The target is a bacterial ferredoxin.

Target sequence: MPKLRIKVDRDLCIGAASCVTVAPIYFALNSDNKAYPKEPGLPDEPTVHERVIEVSDSEKEAILLAAQSCPTLAIFIHDEETGEQIFPSV

Starting minibinder sequence: SIMKKFLNFLLRERRRYKRGLFKNSFEAEIEILKKLAELVGDGKEEVEELEKELENVKSDEDRKKFQKKLNKIKKKLVDKFQAKKAKENS

Predicted starting complex, target first:
Amino acid sequence: MPKLRIKVDRDLCIGAASCVTVAPIYFALNSDNKAYPKEPGLPDEPTVHERVIEVSDSEKEAILLAAQSCPTLAIFIHDEETGEQIFPSV
Amino acid sequence: SIMKKFLNFLLRERRRYKRGLFKNSFEAEIEILKKLAELVGDGKEEVEELEKELENVKSDEDRKKFQKKLNKIKKKLVDKFQAKKAKENS
């Protein structure tokens, strides 16, 4: 199963909620109007802006779609095991 | 589908934001709210009223109050979007 490192850049994020709308299981907005990554089934940690989660290929697709939808491209995704930047693609 | 329509809009919005076509981030957020209201068939008048109020936002205190009001409408529209998306799958 893919292991993703998901980071939301707080400086780039404007709180547009696109990622939350597209993938509400994996993203939420905190009280500062910034997106943060979630892990399903665990308590929310709104101050944590970078998280490693293990997901299926279909869940990875959903997370990538949410990142692509962000108007400021504030979401960065890496393969945790290889370190490869998956999004934005280089 | 409602998600496909929203995603197509978000790609256009991302290009506009990168080109600096918005005076501030509130304008970008409001355009997303307008699209959400259109897709869910509710809340158009609320968002239009919010848009008019943006013209009166001058101080840091005004910005904080405006952001709180915007966030309440945002949450409502996002929740309605999720409910409508769920109905499309039934």

Every structure and every effect on binding described here comes from computation, not from experiment.

If we introduce Y17E/N71L/F81M into the starting binder, what happens to predicted binding?

Result: It decreases. Y17E trades an aromatic ring for an acid in the binder's helix 1, while N71L and F81M place flexible nonpolar side chains in helix 4. Neither the start nor the variant docks reliably, so contacts cannot explain the drop. The start remains the working design.

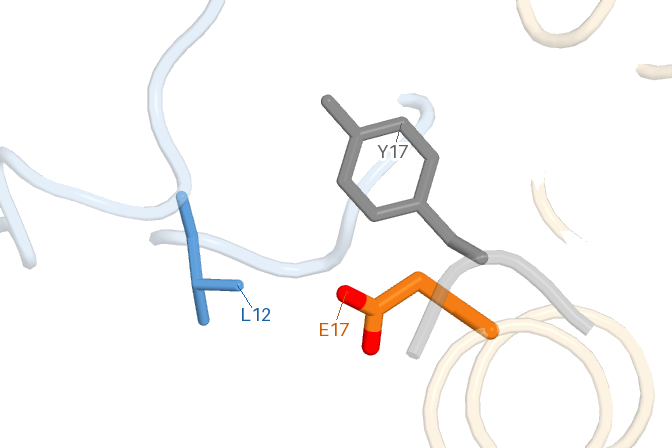
Y17E near target L12, with the old binder laid onto the new pose; in close-ups the old side chain is gray, the new one orange and the target's residues blue. Each close-up shows one of several predicted models, with close polar atoms joined by dashes; a bond that most other predictions lack is treated as absent in the text.

Does L7F/Q67E help or hurt predicted binding?

Result: It hurts. The variant adds an aromatic ring to helix 1 and a negative charge to helix 4. Its placement on the target is still uncertain, and neither mutation is kept.

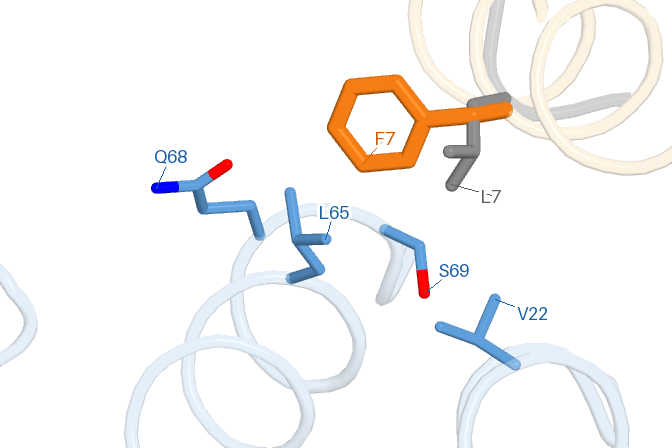
L7F with target V22, L65, Q68 and S69.

What is the expected affinity change for the E29D variant?

Result: A decrease. Aspartate keeps the charge in helix 2 but is shorter and less suited to helices. That may matter, though there is no dependable pose to check it against.

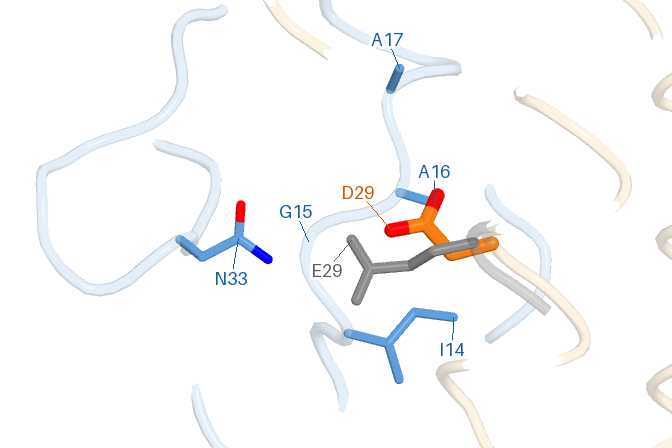
E29D with target I14, G15, A16, A17 and N33.

Can I order L10G/R14Y/I32S without worrying about losing predicted binding?

Result: No, it likely drops. The variant strips nonpolar side chains from helices 1 and 2 and replaces a charge in helix 1 with a ring. Docking remains unresolved, so the cause is unclear.

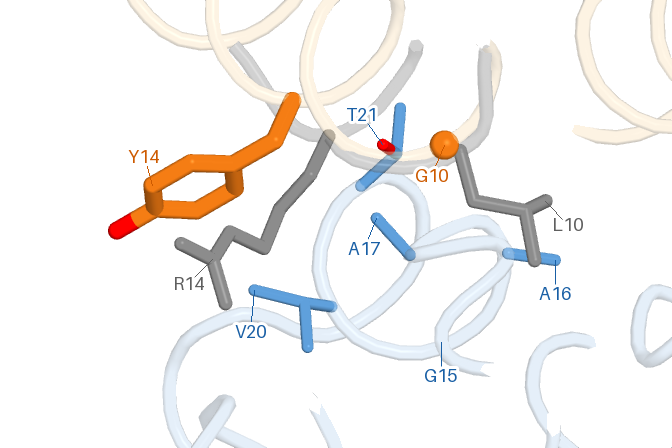
R14Y and L10G with target G15, A16, A17, V20 and T21, the old binder laid onto the new pose.

Is binding predicted to be tighter or looser after L10M?

Result: Much tighter. The binder now takes a well-defined position, with its M10 in helix 1 resting against the target's helical S18 and S69 and loop residue P71. Methionine is nonpolar like leucine but longer and unbranched, which may let it settle among these small side chains. L10M becomes the working design.

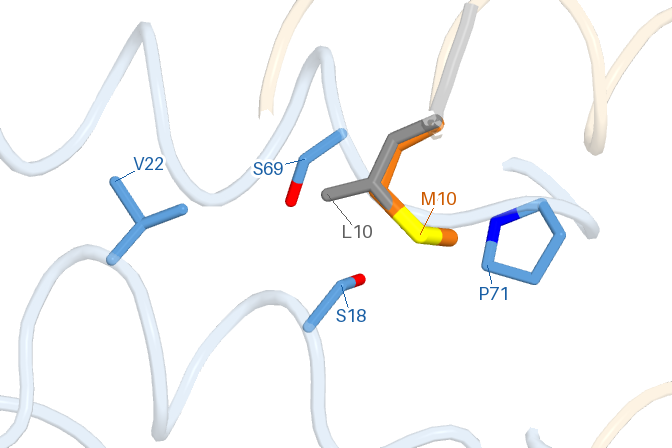
L10M with target S18, V22, S69 and P71.

With K18R/E61K added to the working design, what happens to predicted binding?

Result: It increases. Binder K18 in helix 1 had no lasting contact, whereas R18 lies against the target's loop residue L73, perhaps helped by arginine's reach and flat end. E61K reverses a charge in helix 4 and stays clear of the target in both forms. The new contact points to R18, but the mutations are not tested separately. Both are carried forward.

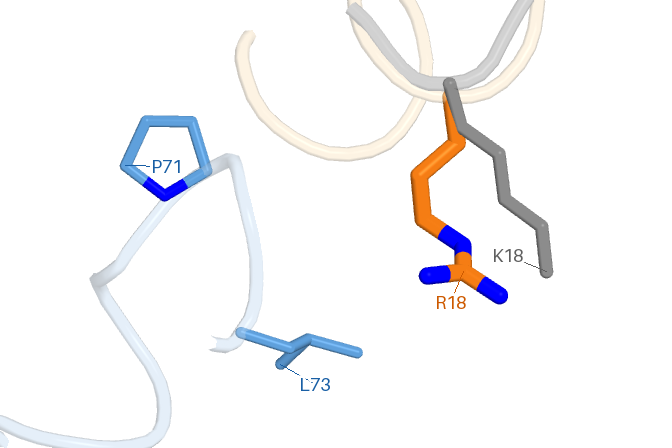
K18R with target P71 and L73.

Does S25F help or hurt in the model?

Result: It hurts badly. Binder S25 in helix 2 sits against I14 in a target loop, and with phenylalanine there the complex has no reliable pose. A ring beside an isoleucine sounds attractive, but this spot probably lacks room for one. S25 stays.

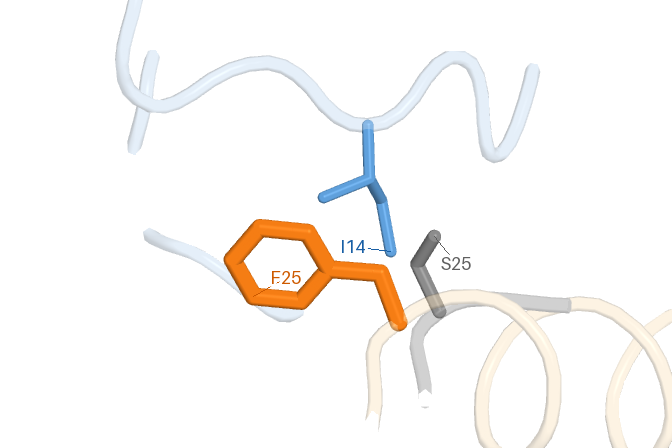
S25F with target I14.

What is the expected affinity change for M10R/Y17M/E29N?

Result: A large decrease. In the working design, binder M10 meets target S18, S69 and P71, binder Y17 lies on target I14 and T72, and binder E29 grazes target I14, G15 and N33. The variant no longer docks convincingly. A charge in the methionine's place and the loss of the ring are both plausible causes, but their effects cannot be separated.

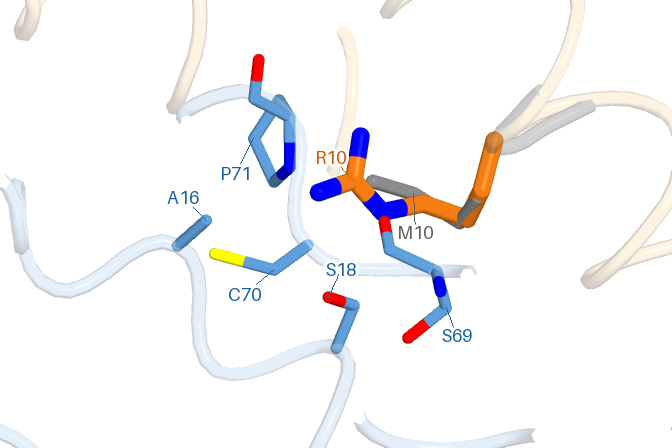
M10R with target A16, S18, S69, C70 and P71, the variant laid onto the earlier design's pose.

Can I order L7V/I73M and expect binding to hold?

Result: No, predicted binding drops. Binder L7 in helix 1 touches target V22, while the shorter V7 touches target L65 instead. Binder position 73 in helix 4 makes no persistent contact as either residue, but its neighbor K74 loses its packing against target A17. Either mutation might have shifted the fit, and neither is kept.

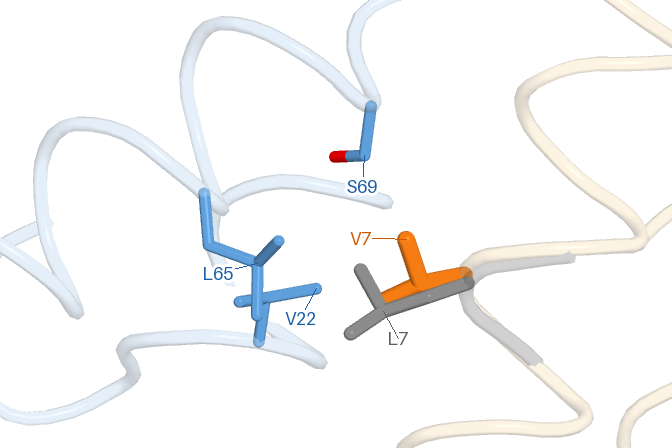
L7V with target V22, L65 and S69.

Tighter or looser predicted binding after I32E?

Result: Much looser. Binder I32 in helix 2 packs against A16 in a target loop. E32 touches target A16 and A17 and hydrogen bonds to the backbone of A17 and S18, while binder E29 gains a hydrogen bond to target N33. The added contacts do not account for the loss. A likely explanation is that pulling a carboxylate out of water costs more than these bonds repay.

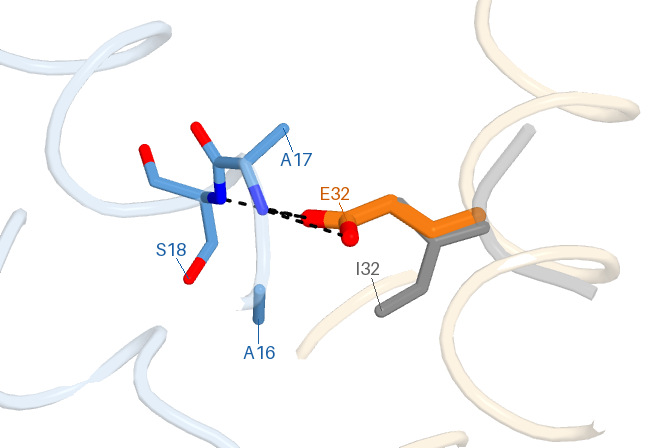
I32E with target A16, A17 and S18.

If we introduce L7I/E29Q/Q82L, what happens to predicted binding?

Result: It falls sharply, and the pose becomes uncertain. Before the change, binder L7 meets target V22 and binder E29 skims target I14, G15 and N33. Binder Q82 in helix 4 rests on target P24 and hydrogen bonds to the backbone of T21. Leucine's side chain cannot make that bond, and isoleucine's branch near the backbone may fit poorly at position 7, but no single mutation can be blamed.

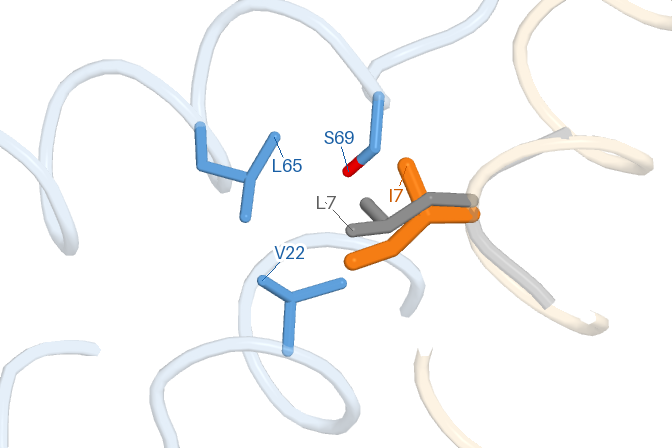
L7I with target V22, L65 and S69.

Does I32E/V78I help or hurt predicted binding?

Result: It hurts greatly. E32 again extends I32's contact with target A16 to A17 and bonds to the backbone of A17 and S18. In helix 4, binder V78 only brushes target V20 and T21, whereas I78 packs against A17 and V20. Binder L11 also reaches target Q68, and binder E29 bonds to target N33. Since I32E is damaging alone, the extra packing seems unable to make up for it.

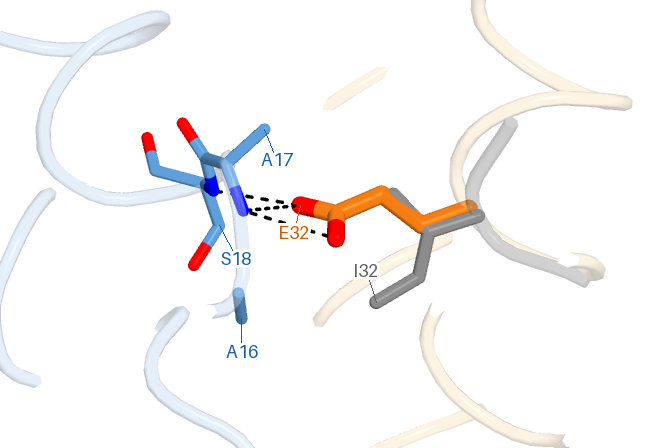
I32E with target A16, A17 and S18.

What is the expected affinity change for R14G/N24D/L36E?

Result: An increase. Binder R14 in helix 1 hydrogen bonded to the backbone of target Q68 and lay on P71 and L73, while G14 only skims P71. N24D, in a binder loop, has no lasting contact before or after. In helix 2, L36 hardly reached target T21, but E36 hydrogen bonds to it.

Elsewhere, binder R18 gains a bond to the backbone of target P71, and binder L7 reaches target L65. Removing R14's bulk may let helix 1 settle differently, and glutamate suits a threonine hydroxyl, though the credit belongs to the set. All three mutations join the working design.

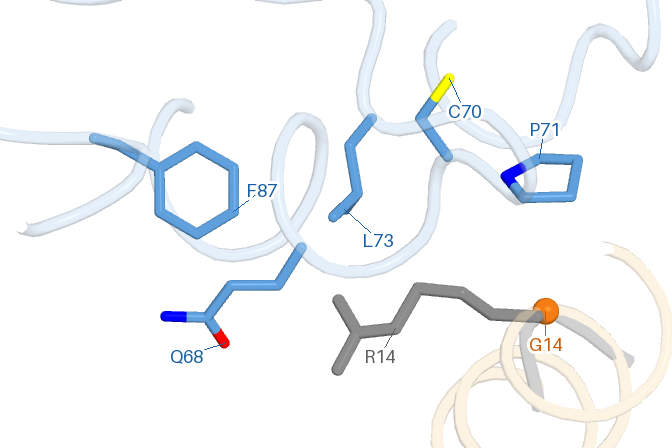
R14G with target Q68, C70, P71, L73 and F87.

Can I order M10Q/Y17V without risking predicted binding?

Result: No, a steep drop is expected, with no dependable pose. Glutamine is about methionine's length but brings a polar amide to the contact with target S18, S69 and P71. Valine is probably too short to cover target I14 and T72 as binder Y17 does. Either could be responsible, and neither is kept.

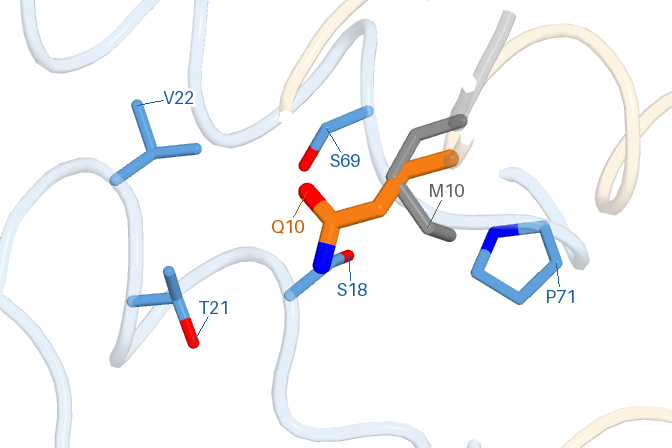
M10Q with target S18, T21, V22, S69 and P71, the variant laid onto the earlier design's pose.

Is modelled binding tighter or looser after Y17P?

Result: Far looser, and the binder's placement becomes unclear. Proline removes the ring that lay across the target's loop residues I14 and T72. It also lacks the backbone NH that helps hold a helix together, so the loss may reflect a distorted helix 1 as well as missing contact.

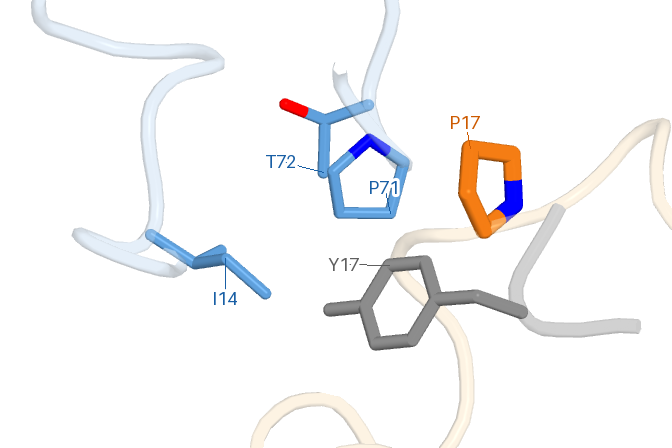
Y17P with target I14, P71 and T72, the variant laid onto the earlier design's pose.

With F6L/K74M/F81T introduced, what happens to predicted binding?

Result: It decreases greatly, and the docking is no longer trustworthy. Binder F6 in helix 1 covers target S18, T21 and V22, and binder F81 in helix 4 also rests on T21. Binder K74 lies along target A17 and L29 and hydrogen bonds to N33 and the backbone of G15. The variant removes both rings and the amino group behind those bonds, and any of these losses could matter.

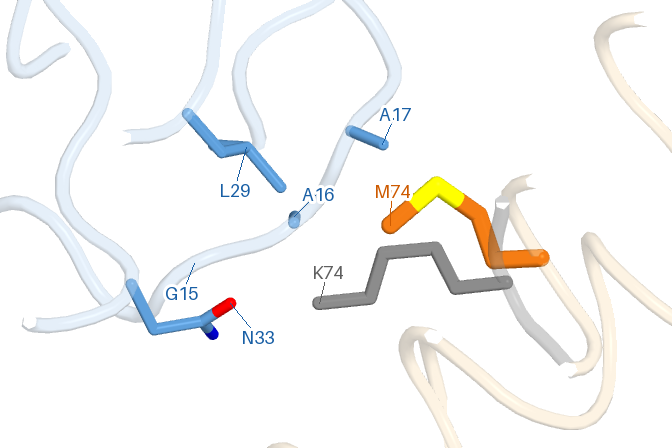
K74M with target G15, A16, A17, L29 and N33.

The best design overall carries L10M/R14G/K18R/N24D/L36E/E61K. It has a well-defined modelled interface and is predicted to bind far better than the start.

Final sequence: SIMKKFLNFMLREGRRYRRGLFKDSFEAEIEILKKEAELVGDGKEEVEELEKELENVKSDKDRKKFQKKLNKIKKKLVDKFQAKKAKENS

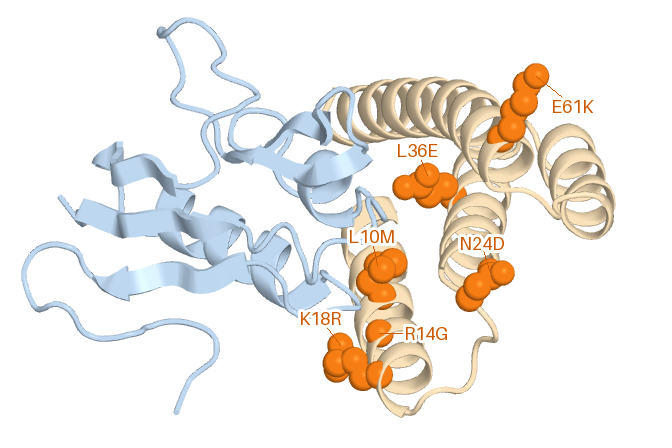
The whole final complex, with the target pale blue, the binder pale orange and side chains that differ from the start as orange spheres.

For this target, the predictions favor nonpolar coverage from the binder's helix 1. The clearest preference is methionine at position 10, against target S18, S69 and P71. Nearby, binder M3, F6 and L7 gather around target V22, and the ring of binder Y17 covers target I14 and T72. Arginine at binder position 18 reaches target P71 and L73, and glycine is accommodated at 14, though both arrived with other mutations.

In helix 2, the predictions favor a small side chain at 25, beside target I14, and a nonpolar one at 32, on target A16. Binder E36 supplies a hydrogen bond to target T21. In helix 4, the best design keeps F81 against target T21 and polar side chains where bonding partners are available: Q67 for target N33, K74 for target G15 and N33, and Q82 for the backbone of target T21. These helix 4 roles rest on modelled contacts and, for all but position 67's bond, on combined mutations that disrupt the pose.

In the binder, the predictions argue most directly against a bulky ring at 25, an acid at 32 and proline at 17. Combined variants also caution against polar or charged residues at 10 and against replacing L7 or the rings at 6, 17 and 81. Extra hydrogen bonds alone do not ensure better predicted binding, especially when they put a charge where a nonpolar side chain already fits.